# Side-chain replacements in a nanobody against a *Streptomyces* CAP domain-containing protein

Target, a CAP domain-containing protein from *Streptomyces*: MTPGAGAAGRSTADEYARRVVSLVNDHRRQAGCEPLRVDDRLTAAARAHAGDMASRGYYEHRSPEGRDGGDRITAAGYRWSRWAENIHKGPQGPQDAVTGWLGSATHEQIVTDCALTDTGVGVSLEPGGPWWVQDFAAGG

Starting nanobody, numbered sequentially along the chain: QLQLVESGGGLVQAGGSLRLSCTASGSVNKMGWFRQGPGKEREFVAYINVVSGTTYYADSVKGRFTISRDNAKNTLYLQMNSLKSEDTAVYYCAASPDSYSGDYVWGKGTRVTVSS

The two are predicted to dock like this:
């Protein structure tokens, strides 16, 4: 018995993450910003946080140990001079997740911060979610 | 408005040590040190997550510098050992009050000169 295609990283969660980036970049273009570039280090950090929130049952920027998005992207090797993170629990798809962020002044301000250049998105589809994490950074 | 006050800079011979201090006037989530050498861009040195206590170092200082914090005094320290001429710089304390973004507030800096 061989591992199936699902072990190759072509998951629904990965598809949703790509759609979040696309939707966010569409909004950024309308606001006059350059599109964000996907960075593997930010993606790894965002995936780790989404999975951790799901597995340990919390919903905050800080993990129970007190580490936040800036720490996670630092640990992933990204030397940020500027970073930000949006999280959302509950939206069933990428459009709803992004619409939720754009309807909140604090989250929308992060999305349209033109000084940010790189991004990564992680999604956990475990029961009780989904959990959506988008990390943003510049300088690395 | 959050304010940061550095101290401890000075002139030291190569191989020597200095300890920098930085006191924050309000709540912080992260505190750290950056430095800017003559004619160079500002570069990261080290930071600490105030909540978790986790520390991070630039490769160029790892093993020689130790970042630490006195939570009661809201004061950050940088112990700099085995100093080299390339460590000559203005050292800036930096702090971020938020757990969701890292726009740093900067101190005015303290000068460190390492002589041969």
């Amino acid at each position: 018995m061989t591992p199936g295609a699902g072990a190759a990283g072509r998951s629904t969660a990965d598809e949703y993450a790509r759609r979040v980036v696309s939707l966010v970049n569409d909004h950024r273009r309308q606001a006059g910003c350059e599109p964000l570039r996907v960075d593997d280090r930010l993606t790894a950090a965002a995936r780790a946080h989404a999975g951790d929130m799901a597995s340990r049952g919390y919903y905050e920027h800080r993990s129970p140990e007190g580490r936040d998005g800036g720490d996670r992207i630092t640990a992933a090797g990204y030397r940020w001079s500027r970073w930000a993170e949006n999280i959302h629990k509950g939206p069933q798809g990428p459009q709803d997740a992004v619409t939720g962020w754009l309807g909140s002044a604090t989250h929308e301000q992060i999305v349209t911060d033109c000084a940010l250049t790189d991004t990564g998105v992680g999604v956990s589809l475990e029961p009780g979610g989904p959990w959506w994490v988008q990390d943003f950074a510049a300088g690395g | 408005q959050l304010q940061l006050v550095e101290s401890g800079g000075g002139l030291v011979q190569a191989g020597g040590s200095l300890r920098l201090s930085c006191t924050a006037s309000g709540s912080v989530n992260k505190m750290g040190w950056f430095r800017q050498g003559p004619g160079k861009e500002r570069e990261f040195v080290a930071y600490i997550n105030v909540v978790s206590g986790t520390t991070y170092y630039a490769d160029s200082v790892k093993g020689r510098f130790t970042i630490s914090r006195d939570n009661a005094k809201n004061t950050l320290y940088l112990q700099m050992n085995s100093l080299k001429s390339e460590d000559t710089a203005v050292y800036y304390c930096a702090a971020s009050p938020d757990s969701y973004s890292g726009d740093y507030v900067w101190g005015k800096g303290t000068r460190v000169t390492v002589s041969s």

All structures and binding effects were computed rather than measured.

## 1. Mutant V51Y/T54S

Both replacements lay in the binder's second complementarity-determining region (CDR2), where Val51 rested against target Arg62 and Thr54 grazed target Arg67. The binder with V51Y/T54S was predicted to outbind the starting design and became the reference, the best design so far. Tyr51 and Ser54 kept the same partners. An aromatic ring may cover arginine better than valine does, although neither replacement was tested alone.

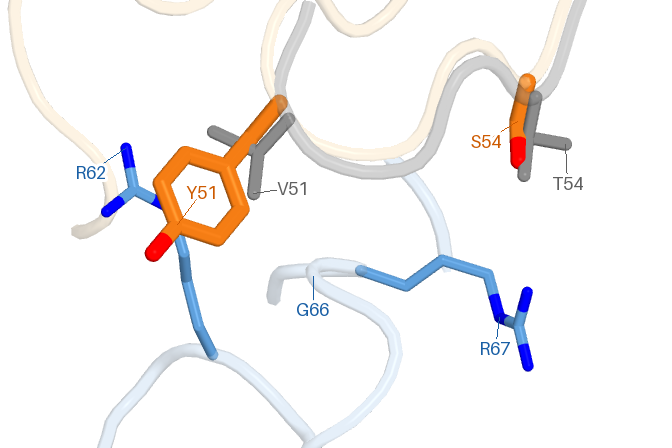
V51Y/T54S near target Arg62, Gly66 and Arg67, with old side chains gray, new ones orange and target residues blue. Only one of the repeated predictions is pictured each time, with dashes for its possible hydrogen bonds; the text goes by what most predictions agree on, which may be fewer bonds.

## 2. Mutant S54R/S101M

Binder Ser54 lightly touched target Arg67, while Ser101 in CDR3 lay against target Ala84. With S54R/S101M in place, predicted binding was far weaker than for the reference. No reliable pose emerged. Repulsion between the new arginine and target Arg67 was plausible, but its effect could not be separated from that of the methionine.

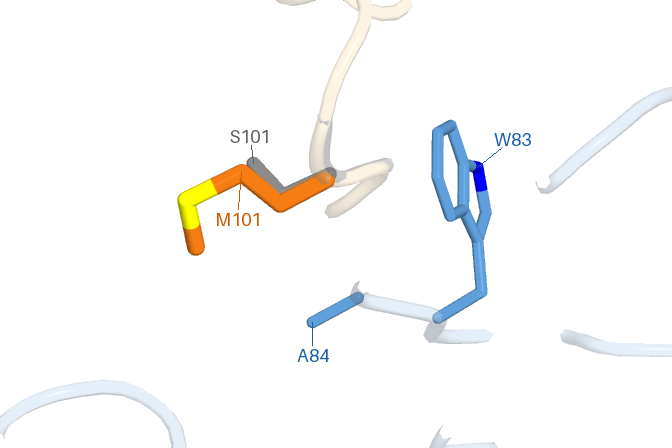
S101M beside target Trp83 and Ala84.

## 3. Mutant K30H/Y51W

Lys30 in CDR1 formed salt bridges with target Asp68 and Asp71 and packed against Gly70 and Trp80; binder Tyr51 met target Arg62. The computed effect of K30H/Y51W was a large reduction in target engagement relative to the reference. The complex could not be modelled with confidence. Histidine, shorter and mostly uncharged, would probably sacrifice the salt bridges, though the bulkier tryptophan may also have contributed.

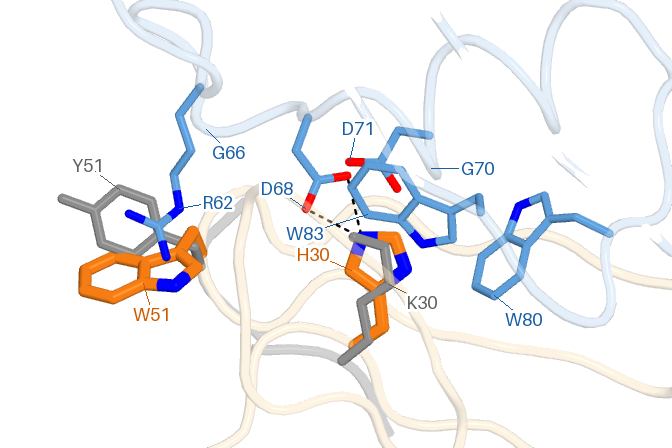
K30H/Y51W with target Arg62, Asp68, Asp71 and Trp80.

## 4. Mutant N29Y/S99A

Asn29 in CDR1 hydrogen-bonded to target Arg62 and Asp68, and Ser99 in CDR3 touched the same arginine. The binder with N29Y/S99A was predicted to underperform the reference by a wide margin. Its placement on the target was uncertain. Either replacement could have disturbed the fit of small polar groups around this charged target loop.

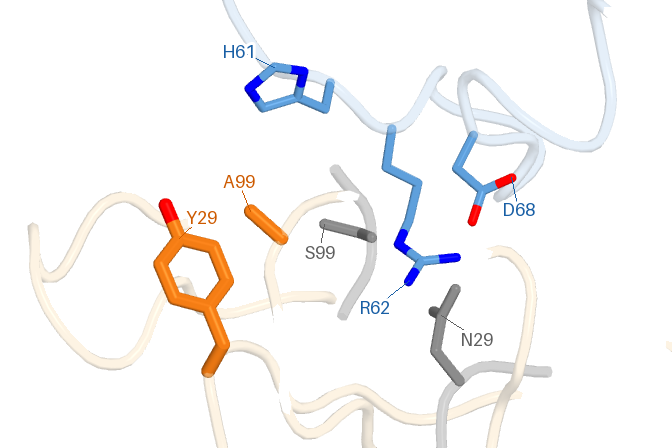
N29Y/S99A near target His61, Arg62 and Asp68.

## 5. Mutant S96T/S101R

Within CDR3, Ser96 had no persistent target contact and Ser101 lay against target Ala84. With S96T/S101R in place, modelled binding was stronger than for the reference, and both replacements were carried forward. Thr96 reached target Trp80, Arg101 stayed against Ala84, and binder Tyr100 gained contact with target Ile110. The added packing may explain the gain, but neither replacement could be credited alone.

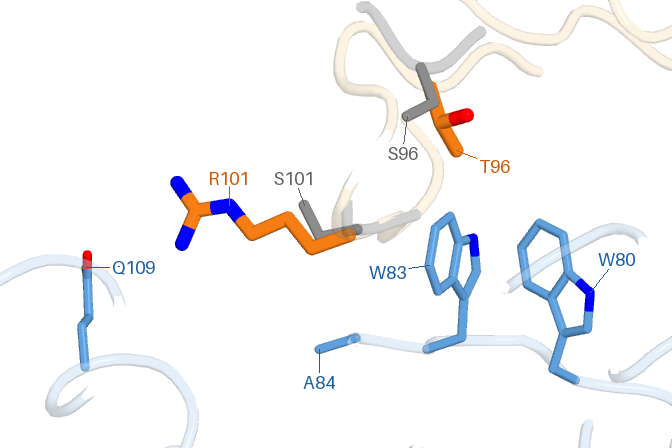
S96T/S101R with target Trp80, Trp83, Ala84 and Gln109.

## 6. Mutant T96F

Binder Thr96, now adjoining target Trp80, was replaced by phenylalanine. T96F sharply reduced predicted target engagement relative to the reference. No dependable binding geometry was found. A space that accommodated serine or threonine was probably too small for a phenyl ring.

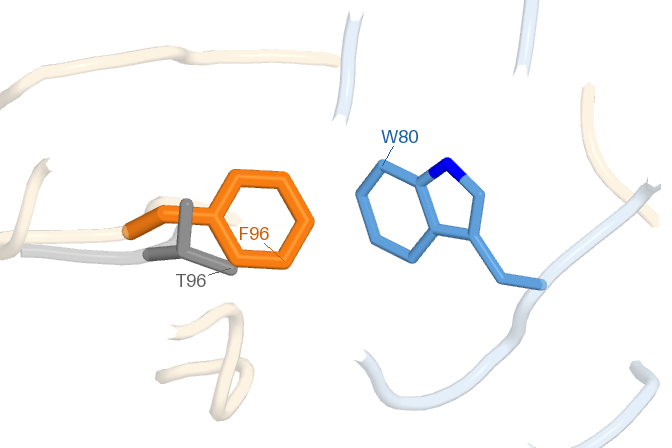
T96F beside target Trp80.

## 7. Mutant Y104V

Tyr104, at the end of CDR3, lay against target Trp80 and Ser81. The binder with Y104V fell far short of the reference in predicted binding. Val104 made no lasting contact; binder Lys30 also lost target Trp80, and binder Asn49 lost its hydrogen bond and packing with target Asp71. These wider losses suggested that the ring helped to seat the whole nanobody.

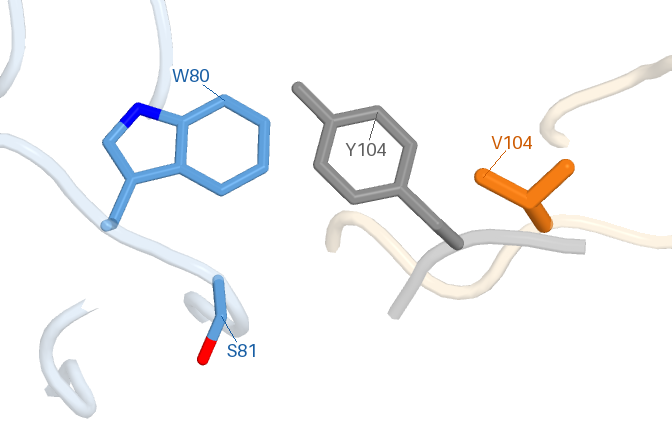
Y104V with target Trp80 and Ser81.

## 8. Mutant K30I

Isoleucine replaced binder Lys30, the partner of target Asp68, Gly70, Asp71 and Trp80. With K30I in place, computed binding was weaker than for the reference. Ile30 kept only Trp80, and binder Asn49 lost its hydrogen bond to the target Gly66 backbone. Binder Tyr51 and Ser52 gained packing against target Gly66 and Arg67, respectively, which apparently did not make up for the missing salt bridges.

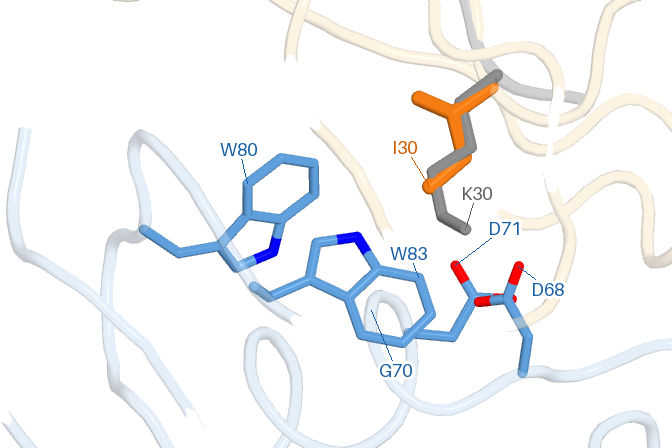
K30I among target Asp68, Gly70, Asp71 and Trp80.

## 9. Mutant Y47V

Tyr47, in the binder strand leading into CDR2, hydrogen-bonded to Asp71 and Thr74 of a target helix and packed against that threonine. The predicted effect of Y47V was much poorer engagement than for the reference. Val47 had no stable contact, and packing was also lost between binder Lys30, Asn49 and Tyr56 and target Trp80, Asp71 and Thr74, respectively. Valine presumably lacked both the reach and the hydroxyl needed to hold this helix.

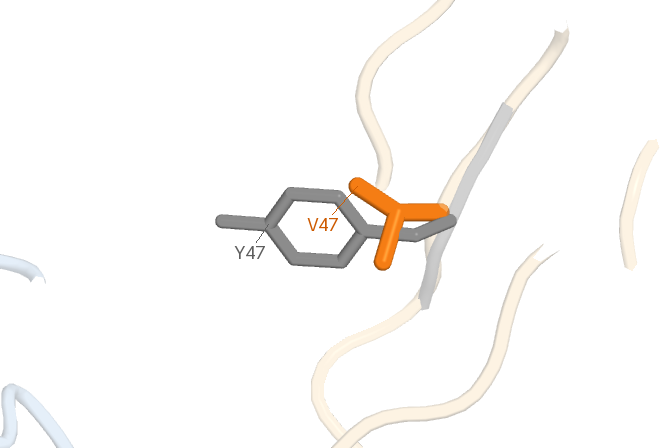
Y47V, with the reference binder laid onto the mutant's pose and no target residue near enough to draw.

## 10. Mutant R101E

This replacement reversed the charge of binder Arg101, which rested on Ala84 in a target strand. The binder with R101E roughly matched the reference in predicted binding, and arginine was retained. Glu101 still touched Ala84, although binder Tyr100 lost its packing against target Thr106 and Ile110. Charge at position 101 therefore seemed to matter little, as might be expected opposite an alanine.

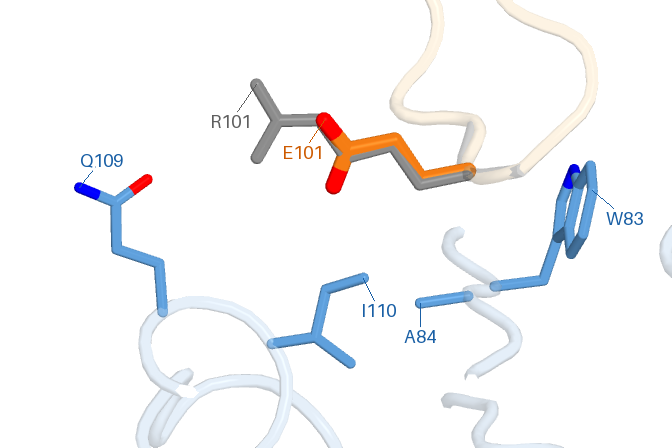
R101E near target Trp83, Ala84, Gln109 and Ile110.

## 11. Mutant N49L

Asn49 in CDR2 hydrogen-bonded to the target's Gly66 backbone and to Asp71, against which it also packed. With N49L in place, binding was expected to be far weaker than for the reference. The mutant had no trustworthy pose. Leucine resembles asparagine in size, but its side chain cannot form hydrogen bonds, so it probably left these polar groups unsatisfied.

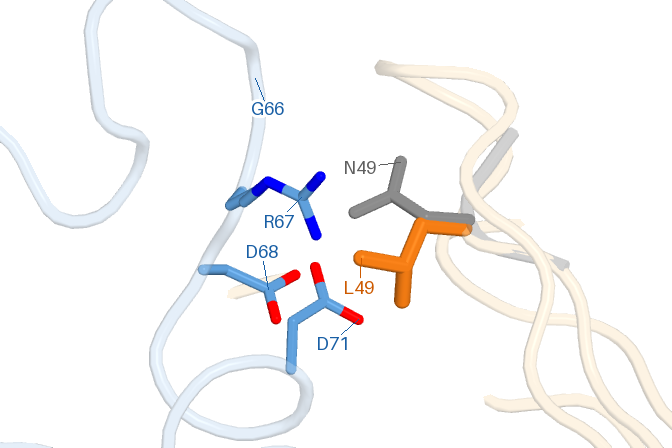
N49L laid onto the reference pose, with target Gly66, Arg67, Asp68 and Asp71.

## 12. Mutant K30W

Tryptophan replaced binder Lys30, which bridged target Asp68 and Asp71 alongside Gly70 and Trp80. K30W greatly lowered computed target engagement relative to the reference. Its contacts could not be assigned reliably. A bulky neutral ring was probably a poor substitute for a slender cation beside the aspartates.

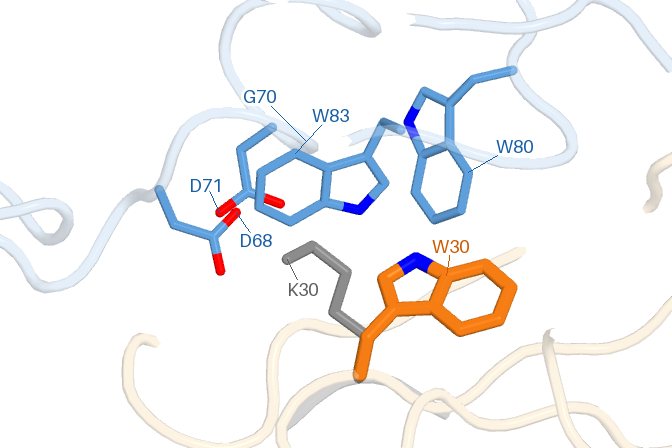
K30W laid onto the reference pose, with target Asp68, Gly70, Asp71 and Trp80.

## 13. Mutant Y56A

Tyr56, in the binder strand leaving CDR2, covered target Asp71 and Thr74. The binder with Y56A was predicted to underperform the reference severely. Ala56 made no sustained contact, and binder Lys30, Asn49 and Ser52 lost packing against target Trp80, Asp71 and Gly66, respectively. Like binder Tyr47, this ring appeared to brace the nanobody against the helix.

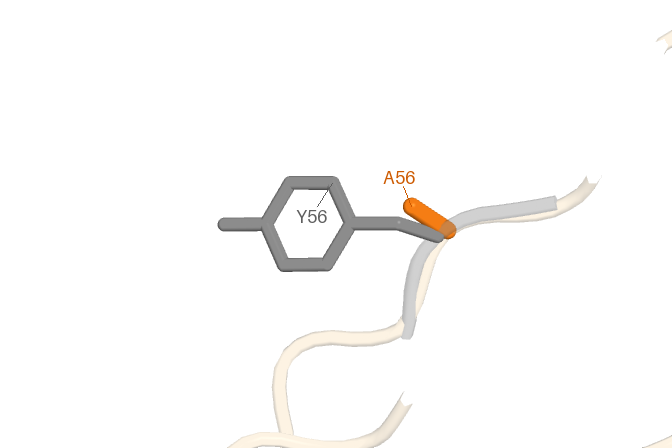
Y56A, with the reference binder laid onto the mutant's pose and no target residue near enough to draw.

## 14. Mutant Y100A

Tyr100 in CDR3 packed against target His61, Thr106 and Ile110, and its backbone hydrogen-bonded to that of target Glu85. With Y100A in place, modelled binding was much weaker than for the reference. Ala100 preserved the backbone bond and the His61 contact but lost Thr106 and Ile110. Because R101E had shed those same contacts at little cost, the penalty may have reflected the removal of the ring's overall bulk more than any particular pairing.

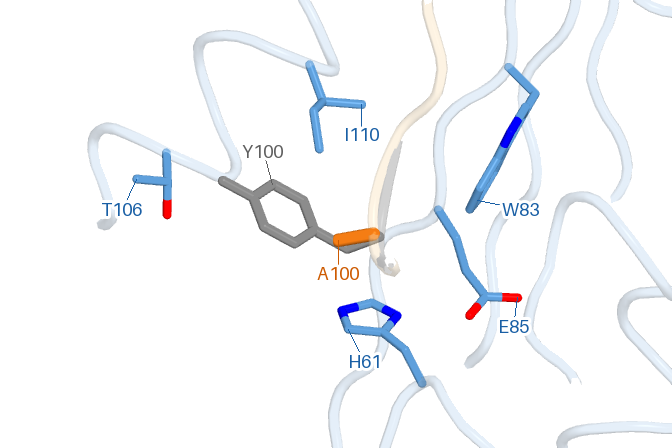
Y100A with target His61, Glu85, Thr106 and Ile110.

## 15. Mutant K30Q/D98E

Binder Lys30 paired with target Asp68 and Asp71 and touched Gly70 and Trp80, whereas Asp98 in CDR3 only brushed target Trp83. The predicted effect of K30Q/D98E was a steep drop in engagement relative to the reference. Gln30 kept Trp80 and hydrogen-bonded to Asp68, but the salt bridges disappeared, as did the bond from binder Asn49 to target Gly66. Glu98 remained peripheral. The lost positive charge was the likelier cause, consistent with K30I, although D98E was never tested separately.

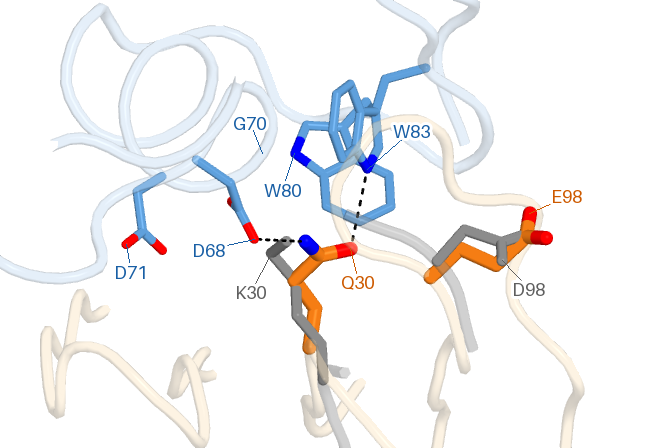
K30Q/D98E near target Asp68, Asp71, Trp80 and Trp83.

## 16. Mutant P97L

Leucine replaced Pro97, a CDR3 residue without a consistent target contact. The binder with P97L was predicted to outbind the reference by a wide margin and became the new reference. Leu97 had no consistent contact either, so the contacts did not explain the gain. Removing proline's backbone constraint may have let the loop settle more favorably.

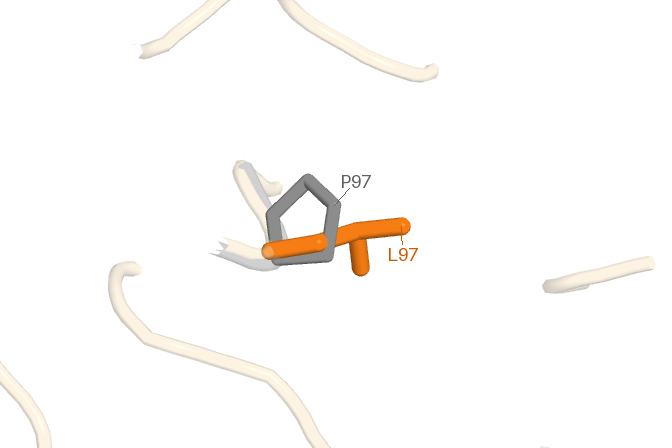
P97L, with no target residue near enough to draw.

## The preferred design and what the target favors

The best design carried V51Y/T54S/S96T/P97L/S101R. It was predicted to bind far better than the starting nanobody, with a confidently modelled interface.

Final sequence: QLQLVESGGGLVQAGGSLRLSCTASGSVNKMGWFRQGPGKEREFVAYINVYSGSTYYADSVKGRFTISRDNAKNTLYLQMNSLKSEDTAVYYCAATLDSYRGDYVWGKGTRVTVSS

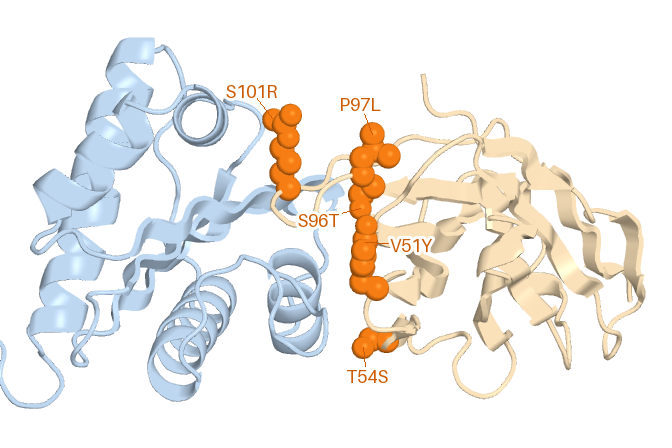
The final complex, with the target pale blue, the binder pale orange and side chains that differ from the start as orange spheres.

The predictions favored a binder that met target Asp68 and Asp71 with a flexible positive side chain, Lys30, supported by the hydrogen-bonding amide of Asn49 and probably that of Asn29. Binder tyrosines carried much of the remaining interface: Tyr47 and Tyr56 on the target helix bearing Asp71 and Thr74, Tyr100 beside target His61, and Tyr104 against target Trp80. In the final model, binder Tyr100 and Gly102 also paired with the target backbone at Glu85 and Trp83, binder Asp103 formed a salt bridge with target Arg82, and binder Ser54 hydrogen-bonded to target Arg67.

Elsewhere in the binder, leucine was strongly preferred to proline at 97, and position 101 accepted either charge. Tyrosine at 51 and threonine at 96 were favored, though only tested as parts of double replacements. The predictions argued against neutralizing position 30, making 49 hydrophobic, putting a large ring at 96, or shortening the tyrosines at 47, 56, 100 and 104.